# Fitting a nanobody to a HEPN domain protein

Let's begin with the surface our nanobody covered. It lay on a HEPN domain-containing protein from an unclassified Pseudoalteromonas, where helices and adjoining loops presented a hydrophobic patch among lysines, aspartates and an arginine.

Here is the target: MKDEKYISLVCDCLLAFQMLEEGLKILIIGSYEIIAKSTPEEIDFKFDYGSIDDLALKMLIKKYIAVTSNNELIQALKSKDLTKWRNFFAHNAFHHELMKRNSKSQYTEHSYEDLMLVREKIHRLNNDLTKEVIKLRKVKDSI

And the starting nanobody: DVQLQASGGGSVQAGGSLRLSCVASQNILDFLSLGWYRQVPGSQRERVALISDDGTDYAGSVEGRFTISRDNAKNSIYLQMNNLKPEDSAVYYCRALTSREYWGQGTQVTVSS

Structure prediction before any mutation:
Amino acid sequence: MKDEKYISLVCDCLLAFQMLEEGLKILIIGSYEIIAKSTPEEIDFKFDYGSIDDLALKMLIKKYIAVTSNNELIQALKSKDLTKWRNFFAHNAFHHELMKRNSKSQYTEHSYEDLMLVREKIHRLNNDLTKEVIKLRKVKDSI
Amino acid sequence: DVQLQASGGGSVQAGGSLRLSCVASQNILDFLSLGWYRQVPGSQRERVALISDDGTDYAGSVEGRFTISRDNAKNSIYLQMNNLKPEDSAVYYCRALTSREYWGQGTQVTVSS
Repeated sequence: MKDEKYISLVCDCLLAFQMLEEGLKILIIGSYEIIAKSTPEEIDFKFDYGSIDDLALKMLIKKYIAVTSNNELIQALKSKDLTKWRNFFAHNAFHHELMKRNSKSQYTEHSYEDLMLVREKIHRLNNDLTKEVIKLRKVKDSI
Repeated sequence: DVQLQASGGGSVQAGGSLRLSCVASQNILDFLSLGWYRQVPGSQRERVALISDDGTDYAGSVEGRFTISRDNAKNSIYLQMNNLKPEDSAVYYCRALTSREYWGQGTQVTVSS
């Protein structure tokens, strides 16, 4: 019972990071599709869209920053140690909970309140990416 | 490595005011949150006030009396403490959160009855 709120919060954060990664992939691929449609045929533009699917969050952020002019979103994606938090939720959050149950030794963990702040940050980023996806689709439809 | 410098503590009579300052060594917009905590000897640190992109949050015991604010140009946060009470006496620490937490050295606040 006491750990159910923590586990639920960790699951929420993990799902939110998965949404963030998928949003970044959509924006990167969509940006390159617009570039390809807008490139004269005599210029040999090639992009391996499949190479995006396997990228970790750090590389997705790097590639998206290279194709957007939204400076507020660039700063938000670069700040707050997002990659380190993503790795915590993906690899360590349940490990810390398992170690707590199977060991009496103390270990470093993040407080519920700190994880709430992370969740709200990722949530805002996902909302901002959704707005960018809508803008991108409008541009793509007009060309 | 983040460095935090807290200042502005002192002694006041009950009902008085103080303003604490905390200067960060880097852009405070890079932090997930910044805040003020306090500790009396023999007790754990307790959160007093927090500021983040989502707004502010206060401990119930200080709400309405304390105000946290930030000045991005000066890389600083402040805690305006009004209507101080003897139970507000403590060492006040500023805290910054990234993927790690960083603490200032603390500043003493003493409120006499």

All structures and binding effects were estimated by computer rather than measured. Numbering runs sequentially along each chain, not by an antibody scheme. Each variant was made from, and compared with, the best design so far, which I'll call the parent.

At the start, the nanobody's CDR1 lay against target K80 and the hydrophobic patch. CDR2 reached target R124, and CDR3 met target D81 and D114.

## S33G

We start in CDR1 with S33G, which ranked about the same as the parent and was not kept. Serine had only grazed target L117, and glycine did likewise. The binder's neighbouring L32 lost its packing against target L117 and V118, with no apparent cost. The serine hydroxyl seemed dispensable.

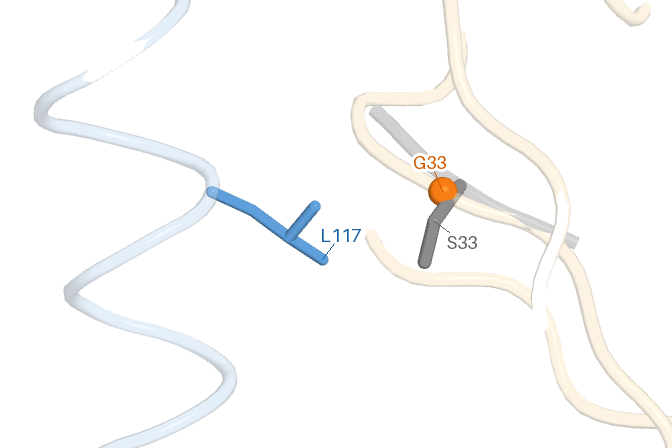
S33G beside target L117, with the old side chain in gray, the new residue in orange and the target in blue. In every panel, a dashed line is a polar contact in that particular model; the text follows the consensus of the predictions, so the two can differ.

## L32F + T98S

Pairing L32F in CDR1 with T98S in CDR3 sent computed binding sharply down. In the parent, L32 nestled among target K80, W85, L117, V118 and K121, while T98 hydrogen-bonded to target D81. The variant could not be placed reliably, and this pair alone could not tell us which mutation was responsible.

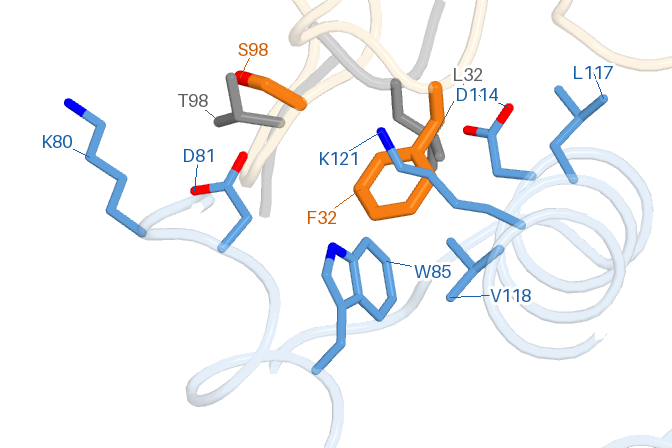
L32F + T98S with target K80, D81, W85, L117, V118 and K121.

## S99K

S99K, in CDR3, ranked far worse. The serine had hydrogen-bonded to target D81 through both backbone and side chain, and rested against D81 and K84. Lysine might look like a good partner for that aspartate, but it would also bring a positive charge near the target's K84. With no dependable pose, that explanation remained a guess.

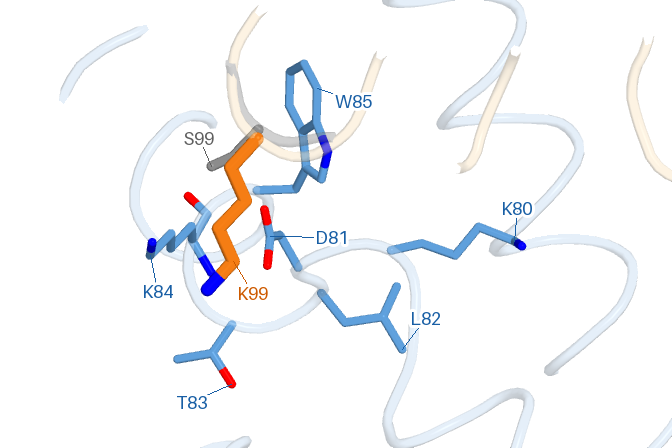
S99K laid onto the parent's pose, near target K80, D81, K84 and W85.

## L50I + L97Y

With L50I in CDR2 and L97Y in CDR3, computed binding went down. The binder's L50 had packed against target L117, and its L97 against target D114. The variant's position was uncertain. Either the shifted branch of isoleucine or the bulk of tyrosine could have spoiled the fit, but neither was tried alone.

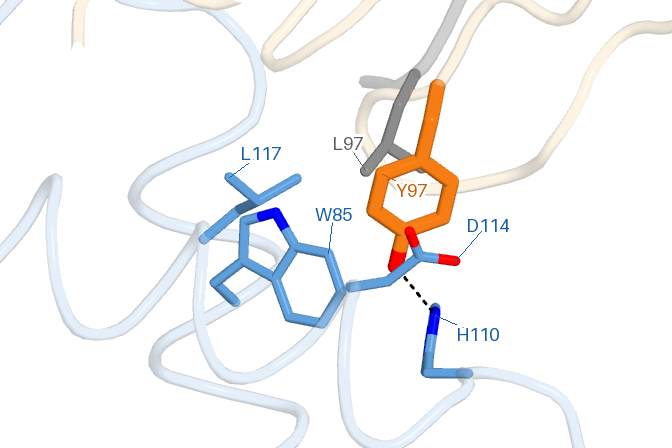
L97Y with target W85, H110, D114 and L117.

## R95Q

Next came R95Q in CDR3, and it ranked far worse. Arginine had formed a salt bridge with target D114, and the glutamine variant found no convincing placement. Glutamine is shorter and neutral, so the arginine's reach and charge probably helped hold this side of the interface.

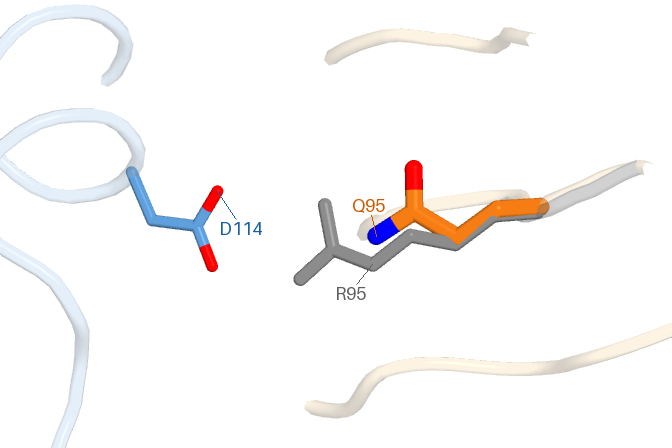
R95Q superimposed on the parent's pose, opposite target D114.

## S33F

Back in CDR1, S33F lowered computed binding by a large margin. The serine had only brushed target L117, yet phenylalanine left the complex poorly defined. Since glycine had been tolerated, I read this as a shortage of room: a residue with little contact need not have space to grow.

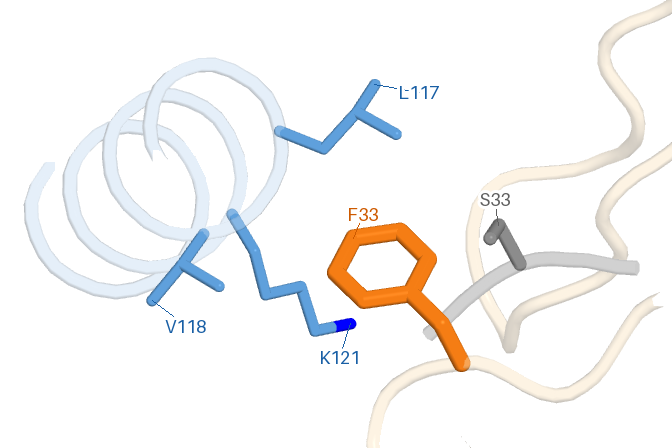
S33F alongside target L117, V118 and K121.

## T98S

On its own, T98S left computed binding essentially unchanged, and the parent stayed. Serine preserved this CDR3 position's hydrogen bond to target D81 and added a backbone hydrogen bond with target W85. Threonine's methyl group apparently mattered little, which pointed suspicion at L32F in the earlier pair.

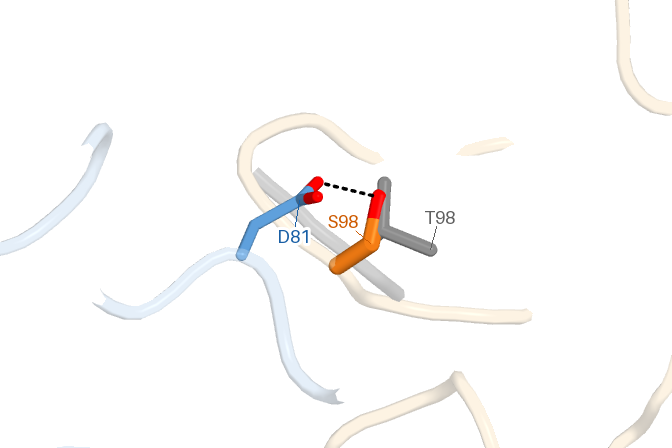
T98S next to target D81.

## L32F

The other half of that pair, L32F, ranked far worse by itself. Leucine had fitted against target W85, L117 and V118, flanked by the long side chains of K80 and K121. Phenylalanine gave no trustworthy arrangement. Both residues are hydrophobic, so the likely trouble was the ring's size and shape.

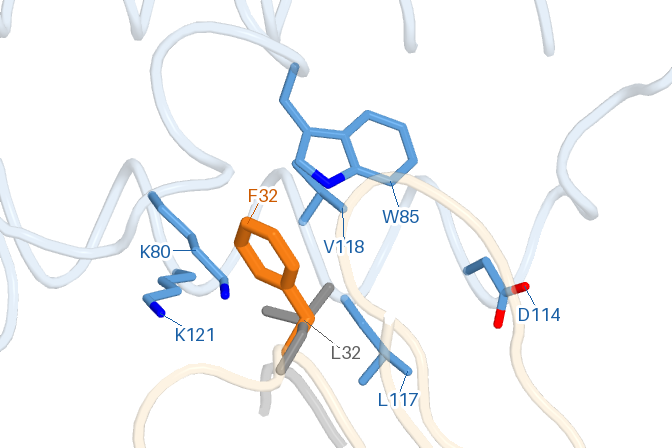
L32F among target K80, W85, L117, V118 and K121.

## S33R

Computed binding fell steeply with S33R. In place of serine's light touch on target L117, we got no reliable picture of the complex. The target's acidic E113 and D114 might have welcomed a positive charge, but arginine, like phenylalanine, was probably too large for this CDR1 position.

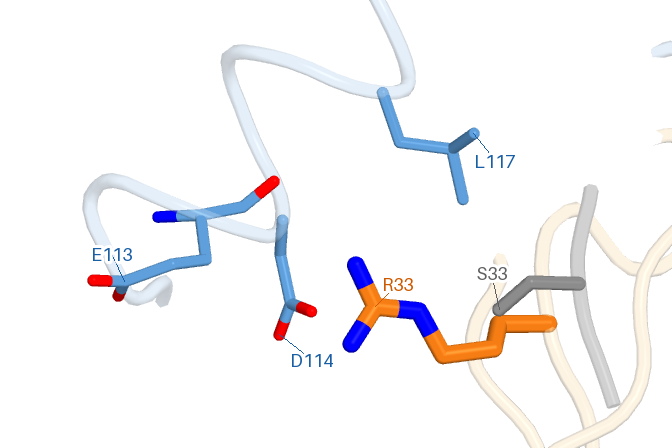
S33R with target E113, D114 and L117.

## D53Q

In CDR2, D53Q ranked far worse than the parent. The aspartate had made salt bridges with target K80 and R124, whereas the variant had no well-defined placement. Glutamine can hydrogen-bond but has no charge, suggesting that this basic part of the target needed an acidic partner.

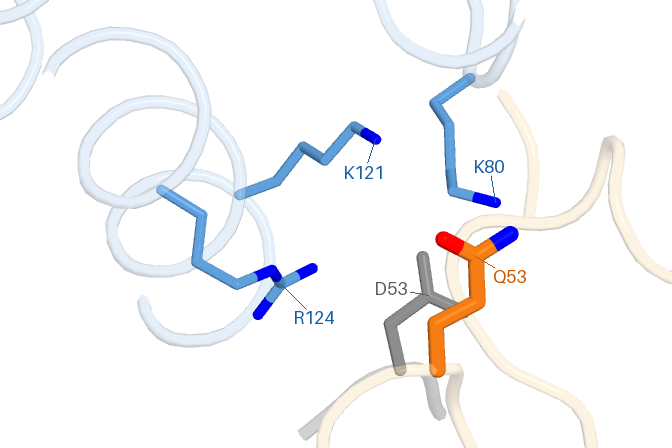
D53Q laid onto the parent's pose, with target K80, K121 and R124.

## L32G

What about removing a side chain? L32G drove computed binding far down. Glycine had nothing to replace leucine's packing on the patch around target W85, L117 and V118, and no clear pose emerged. Together with phenylalanine, it suggested a site that had to be filled without being overfilled.

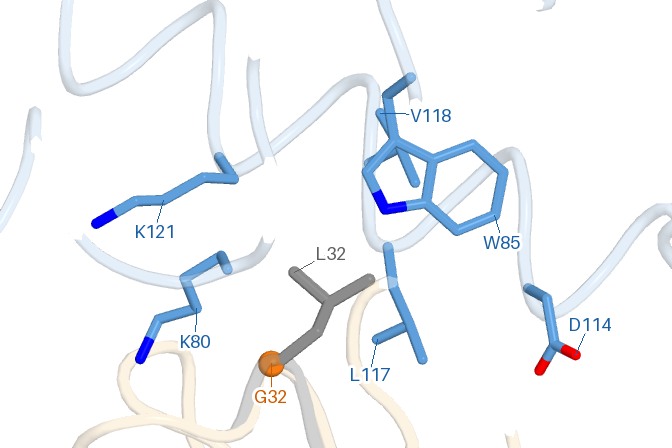
L32G overlaid on the parent's pose, facing target K80, W85, L117, V118 and K121.

## S99W

S99W ranked about level with the parent and was not carried forward. Tryptophan gave up serine's side-chain hydrogen bond to target D81, kept the backbone one, and extended the packing from target D81 and K84 to W85, F88 and H110. Meanwhile, binder L29, D30 and F31 lost their backbone hydrogen bonds with target K80, so gains and losses may have cancelled. Bulk alone now looked an unlikely explanation for S99K.

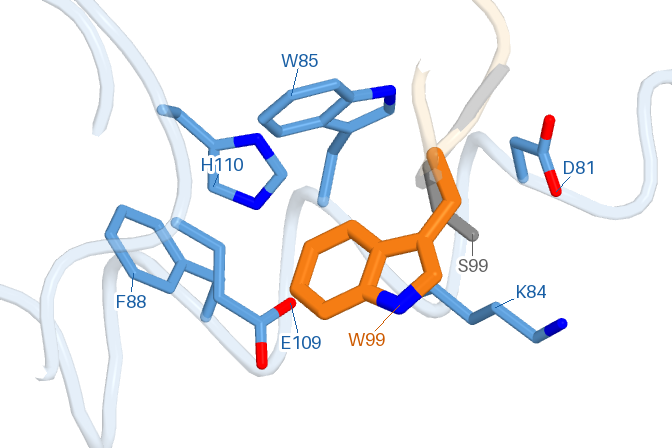
S99W with target D81, K84, W85, F88 and H110.

## F31R + D53W

Combining F31R in CDR1 with D53W in CDR2 produced a large drop in computed binding. The parent's F31 had a backbone hydrogen bond to target K80, and its D53 bridged to target K80 and R124. The new contacts could not be assigned with confidence. Losing the acid was a plausible cause, given D53Q, though an arginine near the target's lysine could also have hurt.

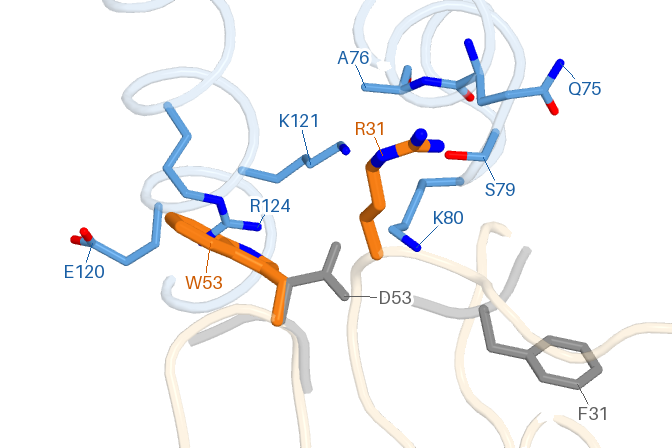
F31R + D53W laid onto the parent's pose, near target S79, K80, K121 and R124.

## S52T + D54E

Two conservative CDR2 mutations, S52T + D54E, ranked better and gave us a new parent. Threonine, like serine, only skimmed target L117. The longer glutamate kept the salt bridge to target R124 and added packing against it, but came close to the like charge of target E120. Elsewhere, binder D30 lost its backbone hydrogen bond with target K80. The added packing may have helped, although neither mutation could be credited separately.

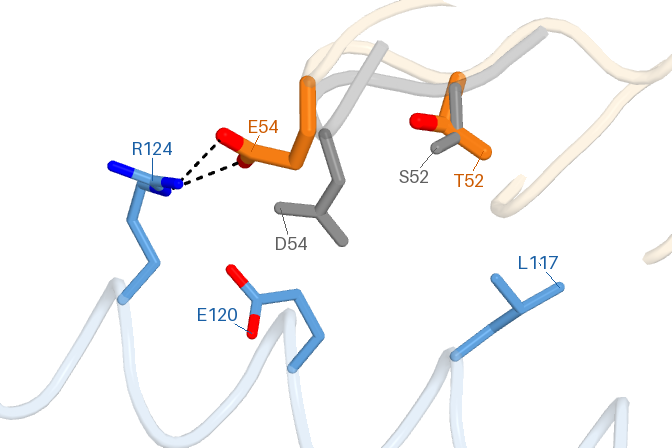
S52T + D54E with target L117, E120 and R124.

## E54G

From that parent, E54G raised computed binding, and we carried it forward along with T52. Glycine gave up the salt bridge and packing with target R124, but also removed the charge near target E120. Binder D53 now paired with target K121 and R124 instead of K80. Backbone hydrogen bonds from binder F31 to target K80 and from binder S99 to target H110 disappeared. Perhaps less repulsion and a more flexible turn let D53 settle more favorably.

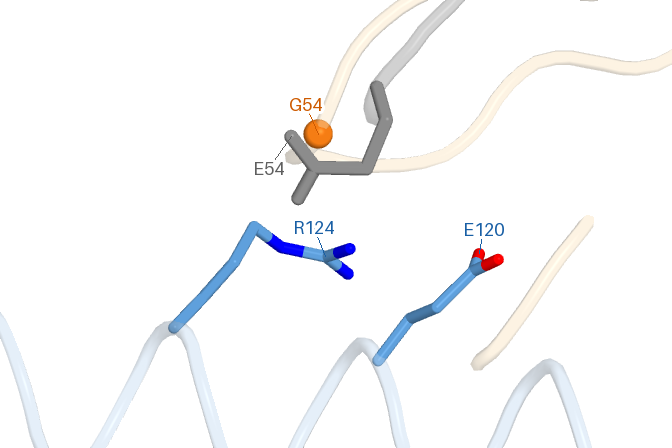
E54G beside target E120 and R124.

## L32F with T52 and G54 in place

L32F, tried on this updated parent, ranked far worse and was dropped. This time we had a pose to inspect. Leucine had packed against target L117, V118 and K121, while the ring left L117 and reached target L82 and W85. Binder L97 picked up the contact with target L117, and binder D53 lost its salt bridge to target R124. The larger side chain may have shifted the surrounding interface out of its preferred fit.

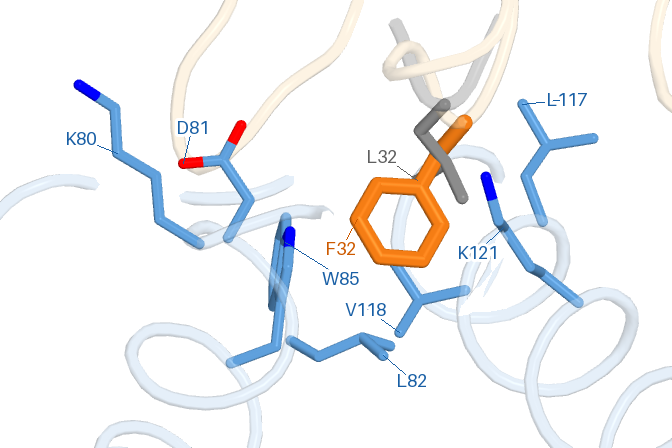
L32F with target L82, W85, L117, V118 and K121.

## D30G

With D30G in CDR1, computed binding went up, and the mutation was kept. Aspartate had made only glancing contact with target S79 and K80. Glycine formed a backbone hydrogen bond with S79 and restored the backbone-to-backbone bond with K80, while binder F31 and T98 gained packing against that lysine. Glycine's freedom probably let CDR1 lie closer to the target's loop.

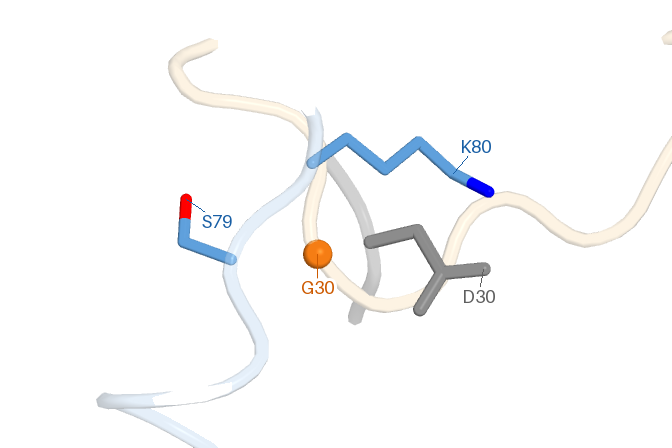
D30G against target S79 and K80.

## D30G + S52T + D54G

That variant was the best overall. It differed from the start by D30G + S52T + D54G and ranked far better, although its predicted interface was only moderately confident.

Here is its sequence: DVQLQASGGGSVQAGGSLRLSCVASQNILGFLSLGWYRQVPGSQRERVALITDGGTDYAGSVEGRFTISRDNAKNSIYLQMNNLKPEDSAVYYCRALTSREYWGQGTQVTVSS

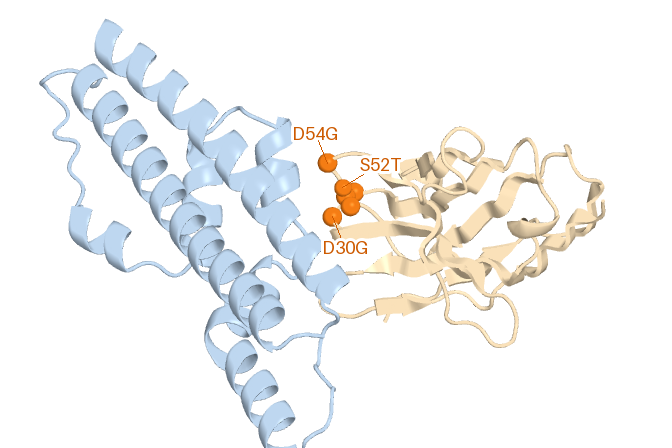
The whole final complex, with the target in pale blue, the binder in pale orange and the changes D30G, S52T and D54G as orange spheres.

So what did this target want? The predictions favored leucine at binder position 32, seated against target W85, L117, V118 and K121, with binder L50 and L97 packing nearby. They favored complementary charges around that core: binder D53 facing target K121 and R124, and binder R95 facing target D114. In CDR3, either threonine or serine at 98 supplied a hydrogen bond to target D81, and either serine or tryptophan at 99 kept a backbone bond to it.

They also favored glycine at binder positions 30 and 54, where an acid near a basic target residue might have looked worth keeping. Threonine at 52 was retained, though its own contribution stayed unknown. On the binder, the predictions argued against phenylalanine or glycine at 32, bulky side chains at 33, lysine at 99, and losing the charge at 53 or 95.